Substitutions in a minibinder against a bacterial DDE Tnp4 domain-containing protein

Target sequence: MNVGTVFRWKDFPDPRDGGVKARWFIYLGDSGYLSQVLIAYPCTTTSQINHFQDGGDRRSHDHYLFKKSPKSPFEEDCILDFDEPPHTPRKSSLENNLSIEEKGELDEQTLRMIYNRVCRSRTYSKVILMDIHESFNKAGITGLKKPK

Starting binder, 93 residues: GEEEREEVERRAEEILARIRQLIRQVSEDDAAFLAEIYRAVVYFIQGEFNVDDLEESAEYFKHMAKYYSPSARRKAEVVIRMMEALLEFARRQ

Co-folded model of the target and the binder:
Amino acid sequence: MNVGTVFRWKDFPDPRDGGVKARWFIYLGDSGYLSQVLIAYPCTTTSQINHFQDGGDRRSHDHYLFKKSPKSPFEEDCILDFDEPPHTPRKSSLENNLSIEEKGELDEQTLRMIYNRVCRSRTYSKVILMDIHESFNKAGITGLKKPK
Amino acid sequence: GEEEREEVERRAEEILARIRQLIRQVSEDDAAFLAEIYRAVVYFIQGEFNVDDLEESAEYFKHMAKYYSPSARRKAEVVIRMMEALLEFARRQ
């Protein structure tokens, strides 16, 4: 799994709603070998687009709409919500996991946009942003401004 | 001067050592939180975080601690208090 990999976690144990359900993610990197525990940084998307439209609960959130297209790894229109707190599973939970389906990779231009939006978010700690910056650099996405 | 910088680094290393002990005493999910605190102190020692960055991080961790188990919260609070003492010393210089 690489920076920019889109994957579906079929039986995602969502700690925020206590259920188990399928969720879609974009892999943004990991905490690296200097971490005491190797943590992965998947960010999630949702098909509940109406929440981000006028009258929706999240209309003021910074977000990006991925339109369904033949070149997109997503199977339907979906939204990345930059104001949703990140998930921090153990990276080992993403490895050898039969519940995970890799769907493809986003292009570099899209990943640079995501990085810049994530860096403006108040829901990502500076630690996580620095780890993401390092992960992008190691993946060859260089020249990114360090988090503020 | 140099003596003060050395003392700041020594205190930061002490925090790292304490986190390494405490990480062994929590669940897998709670360990991620303590590891994030560890990384903040590592970035500080490396010069990637200045005093303001470490202080903002400490405030963020205090806010986030309430979302973790009582055991992990108590352990994080020990480390956060050590961070606050370090920051107080560093700012007096």

The target is a bacterial DDE Tnp4 domain-containing protein. The site includes a loop around its L34 to I39, the nearby R90, and a stretch where S125 leads into a helix bearing K126, V127, I128, M130 and D131. The binder meets it mainly with helix 2, joined by the following loop and parts of helices 1 and 3. All structures and binding outcomes here are computed, and none has been measured.

The first design carries F49L and Y60F, and its predicted interface is far less stable than the starting one. Binder F49, in the loop, lies against target K126, V127 and M130, whereas leucine reaches only K126. On helix 3, F60 keeps the tyrosine's contact with target S125 and adds T123 and Y124. Lost hydrophobic coverage at position 49 is the likelier cause, though the substitutions are not separated.

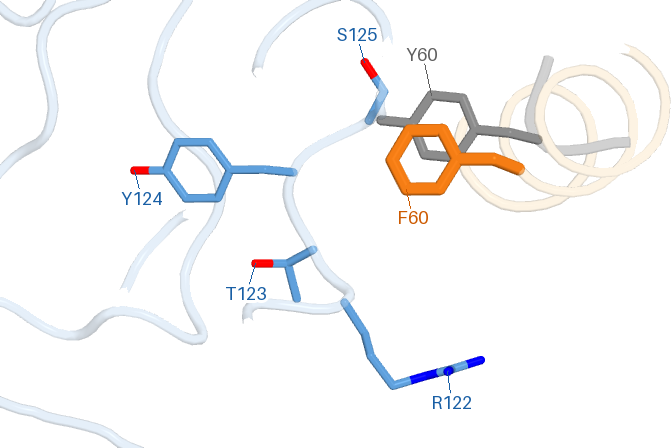
Y60F beside target R122, T123, Y124 and S125, with the old side chain in gray, the new one in orange and target residues in blue. Here and below, any dashes link polar atoms that lie close in one sampled model; only those that persist from model to model count as bonds in the text.

If the starting binder instead acquires R20A and Y60F, the complex is expected to be more stable. Alanine on helix 1 still touches target Q36, and F60 still rests on target S125, while binder A35 loses contact with target V37. These contacts do not explain the gain, but they suggest that neither the long arginine nor the tyrosine hydroxyl is needed. The result also points to F49L as the earlier liability. Both substitutions are carried forward.

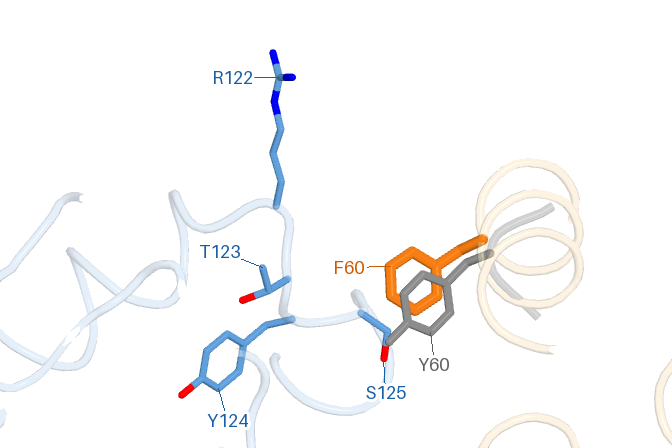
Y60F with target R122, T123, Y124 and S125.

A40F renders the binder far weaker in predicted binding than the best design so far. Alanine on helix 2 only grazes target V127, and phenylalanine presses against it. Meanwhile binder D53 loses its packing against target K126, which gains a salt bridge to binder E56. The ring probably crowds a closely fitted part of the interface, so A40 stays.

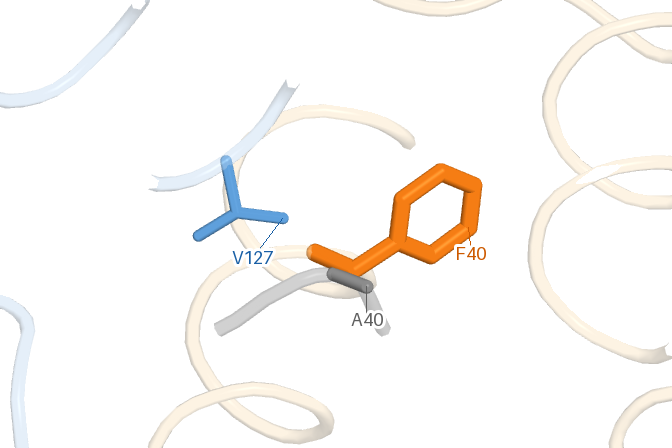
A40F with target V127.

The sequence containing E36K is predicted to bind far more loosely. Binder E36, on helix 2, hydrogen bonds to target S125 and sits against V127 and I128. With lysine, the binder cannot be placed reliably, so there are no new contacts to read. A carboxylate plausibly suits this spot at the start of a target helix, where backbone amides tend to favor negative charge over positive.

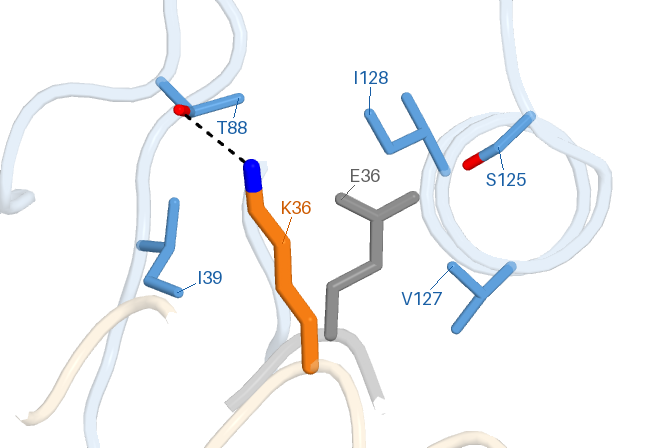
E36K with target I39, T88, S125, V127 and I128.

The calculations indicate that Y67R favors complex formation. The tyrosine on helix 3 has no consistent target contact, and arginine just brushes target P85. Binder I23 and Y38 also lose their contacts with target Q36, including a hydrogen bond from Y38. So light a new contact does not readily explain the improvement. R67 joins A20 and F60 in the best design so far.

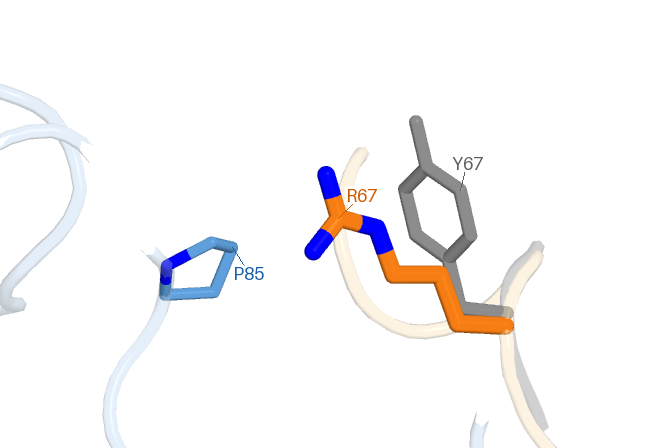
Y67R with target P85.

After R39F, E48R and F60V, the modelled interface is far less stable. Beforehand, binder R39 on helix 2 contacts target S31, L34 and S35 and forms a salt bridge with D131. Binder E48, in the loop, touches target M130 and pairs with K146, while binder F60 covers target T123 to S125. The variant has no dependable bound arrangement. Removing two charge pairs and a broad ring could account for this, but no single substitution can be blamed.

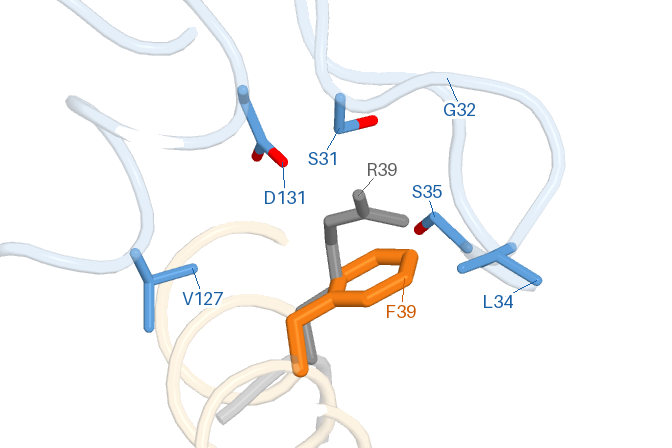
R39F with target S31, G32, L34, S35, V127 and D131.

Assuming the binder takes on A32M, Q46S and F60E, the complex is predicted to be much less stable. On helix 2, methionine keeps the alanine's contact with target I39 and adds T88, while serine gives up the glutamine's faint contact with target L34. Glutamate at position 60 no longer holds target T123, Y124 or S125. Exchanging that aromatic surface for a charge seems the largest cost, and none of the three is kept.

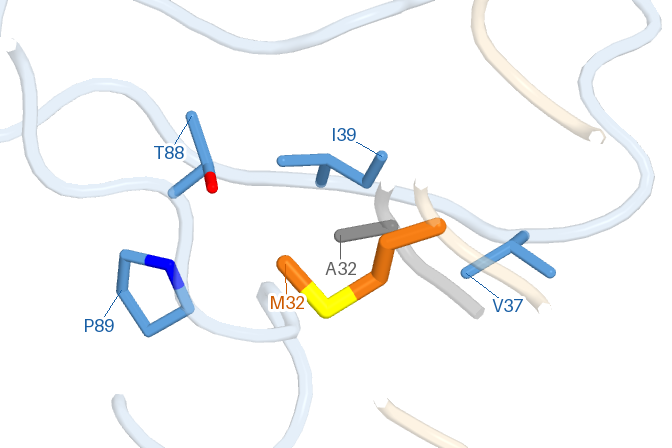
A32M with target V37, I39, T88 and P89.

Together, V42A, E48R and H63R make the binder more potent in predicted binding. A42, on helix 2, settles against target L34, which valine only skimmed. R48 retains contact with target M130 but loses the salt bridge to K146, and position 63 on helix 3 has no steady partner either way. Binder Y43 now reaches target L34, and binder F49 gains contact with target M130. A smaller residue at 42 may allow a closer fit, although the credit belongs to the set. All three are carried forward.

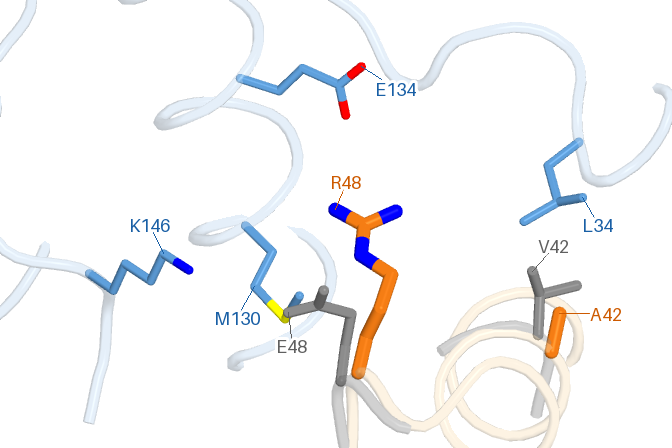
E48R and V42A with target L34, M130, E134 and K146.

The sequence with I23F, R39Y and R67V is computed to bind much more loosely than the best design so far. Position 23, on helix 1, touches target V37 with either side chain. Binder R39 hydrogen bonds to target S35 and Y41 and pairs with D131. Tyrosine bonds instead to target S31 and the V37 backbone, but cannot replace the salt bridge. Valine at 67 loses target P85. The new hydrogen bonds apparently do not repay these losses.

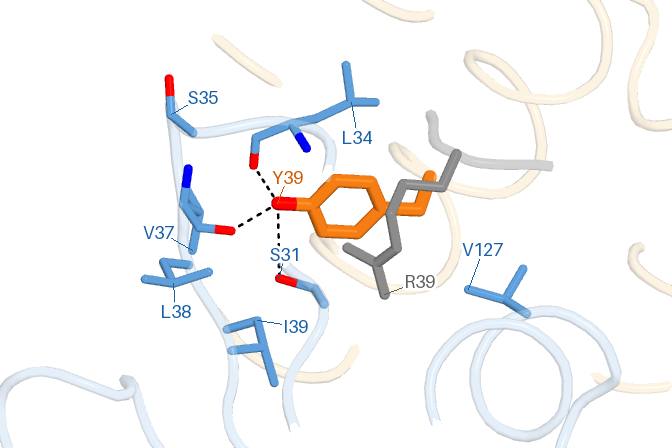
R39Y with target S31, L34, S35, V37, L38, I39 and V127.

By calculation, A35N, E36L and F60W strongly disfavor complex formation. On helix 2, where alanine simply touches target V37, asparagine hydrogen bonds to the backbone of target Q36 and V37. Tryptophan extends to target P86 and I128 and bonds to the T123 backbone. Leucine lies among target I39, Y41, T88 and I128, but lacks the glutamate's bond to S125. Binder R39 also loses its bond to target Y41, and binder A42 leaves target L34. The added contacts seem to come at the expense of more useful ones.

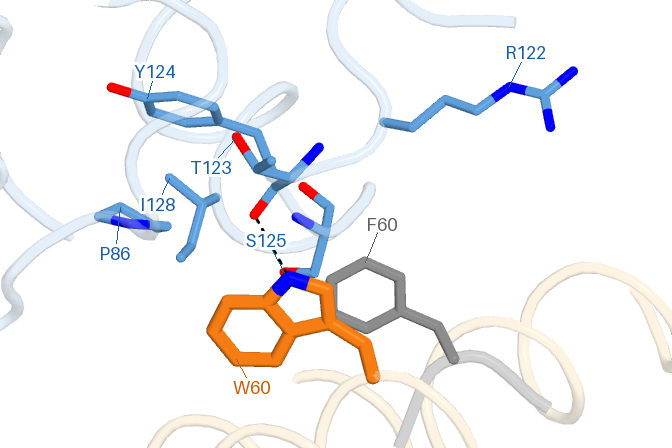
F60W with target P86, R122, T123, Y124, S125 and I128.

The interface after R39E and Y43F is predicted to be less stable. E39 touches target L34 and V127, but puts a negative charge near D131, where arginine formed a salt bridge. F43, on helix 2, preserves the ring's contacts with target L34, V127 and M130 and loses the hydrogen bond to D131. Each substitution removes a partner of that aspartate, which probably explains the decline.

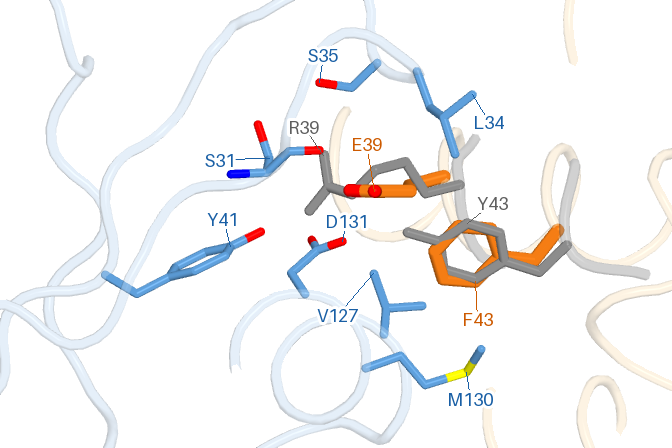
R39E and Y43F with target S31, L34, S35, Y41, V127, M130 and D131.

Should the binder acquire E28L, E36Q and D53N, the complex is expected to be far less stable. L28, on helix 2, still touches target R90 but forms no salt bridge. N53, on helix 3, loses the salt bridge to target K126 and hardly reaches it. Glutamine at binder position 36 keeps only target I128, and binder R39 loses its bonds to target S35 and Y41. Three acidic groups go at once, so their separate costs are unknown.

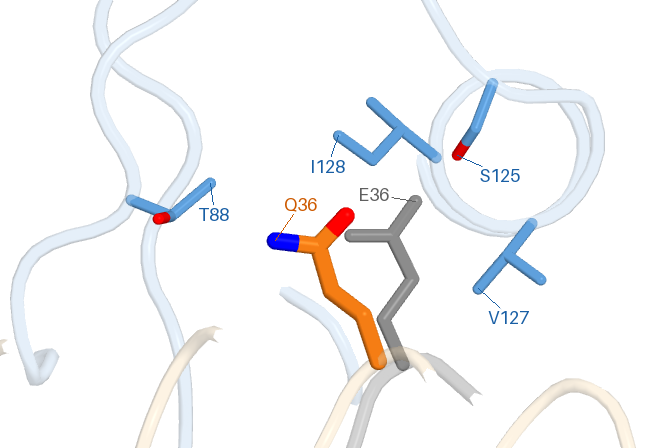
E36Q with target T88, S125, V127 and I128.

R5S and E36Q leave the binder far weaker in modelled binding. Position 5, on helix 1, has no steady target contact before or after. Glutamine keeps the hydrogen bond to target S125 and the contact with I128 but loses V127, and binder R39 again gives up its bonds to target S35 and Y41. This suggests that the glutamate's charge matters beyond its hydrogen bond, although an indirect effect of R5S remains possible.

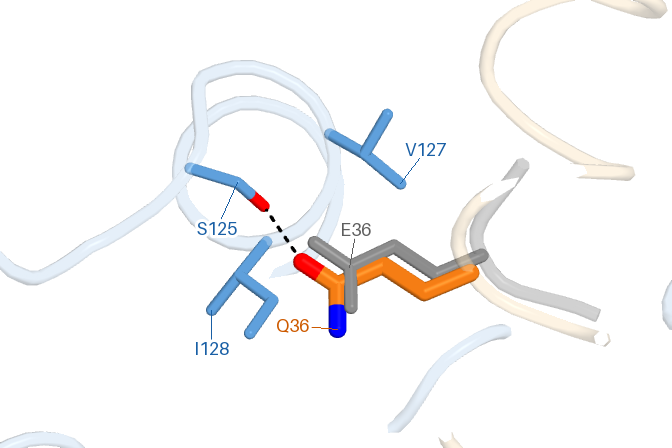
E36Q with target S125, V127 and I128.

The design containing R39K, Q46H and F61Y is predicted to bind far less tightly. Lysine preserves the salt bridge to target D131 and bonds to the S31 backbone, but lacks the arginine's bonds to S35 and Y41. Position 61, on helix 3, remains at the edge of target S125 and V127. Histidine at 46 drops a marginal contact with target L34, which binder A42 and Y43 also lose. Positive charge alone may be insufficient at 39, where arginine's branched end can serve several partners.

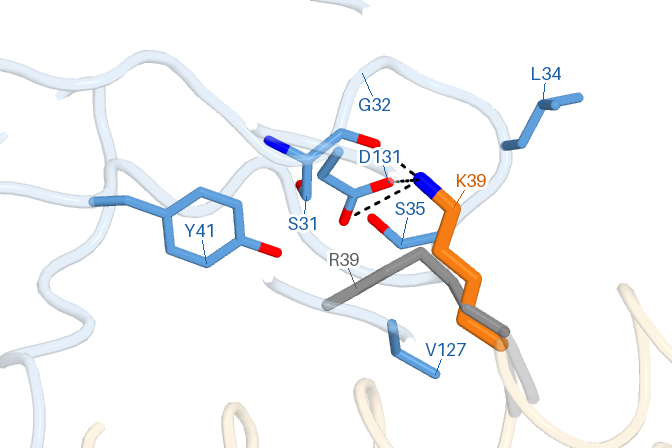
R39K with target S31, G32, L34, S35, Y41, V127 and D131.

The calculations indicate that L34F, E36Q and R39E greatly disfavor the complex. Binder position 34, on helix 2, makes no lasting target contact with either residue. Glutamine at 36 moves its hydrogen bond from target S125 to T88 and loses V127, while E39 again brings like charge close to target D131. Disturbing both polar positions is the probable cause, and the substitutions are not kept.

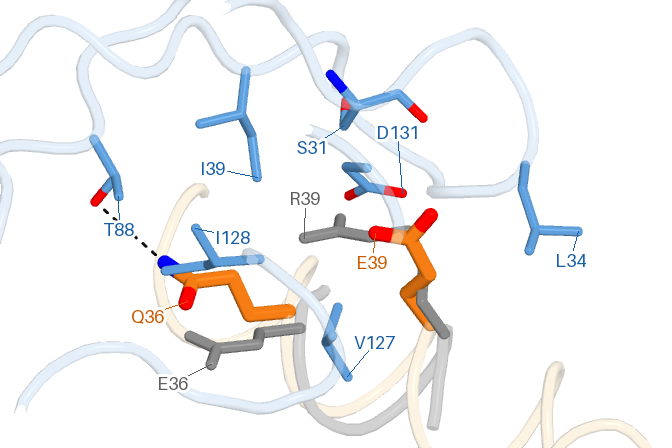
R39E and E36Q with target S31, L34, I39, T88, V127, I128 and D131.

The best design overall carries R20A, V42A, E48R, Y60F, H63R and Y67R. It is predicted to bind far better than the start, and its interface is modelled with confidence.

Final sequence: GEEEREEVERRAEEILARIAQLIRQVSEDDAAFLAEIYRAVAYFIQGRFNVDDLEESAEFFKRMAKRYSPSARRKAEVVIRMMEALLEFARRQ

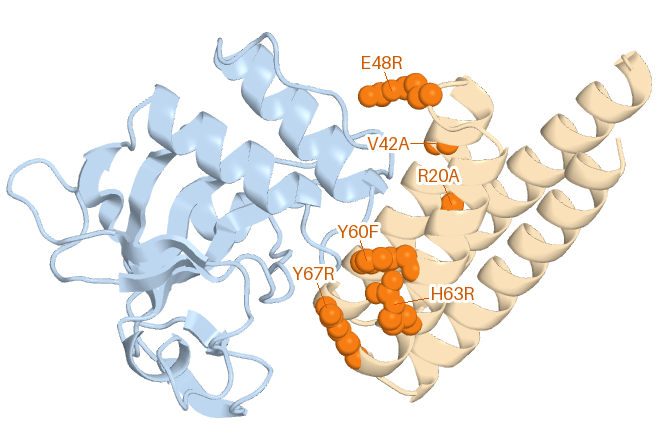
The whole final complex, with the target in pale blue, the binder in pale orange and side chains that differ from the start as orange spheres.

The predictions favor a binder whose helix 2 presents glutamate at 36 to target S125, V127 and I128, and arginine at 39 to target D131, S35 and Y41. Around these, they favor aromatic rings: binder Y43 against target L34, V127 and M130 with its hydroxyl on D131, binder F49 across target K126, V127 and M130, and binder F60 along target T123 to S125. The best design also keeps acidic residues at 28 and 53, paired with target R90 and K126, small side chains at 40 and 42, and arginine at 67 near target P85.

Only positions 36, 40 and 67 are tested alone, so the other preferences are inferred from combinations. On that footing, the predictions argue against neutralizing or reversing the charge at 36, replacing arginine at 39, adding bulk at 40, or removing the rings at 49 and 60. Extra contacts offer no predicted benefit in designs that disturb this arrangement.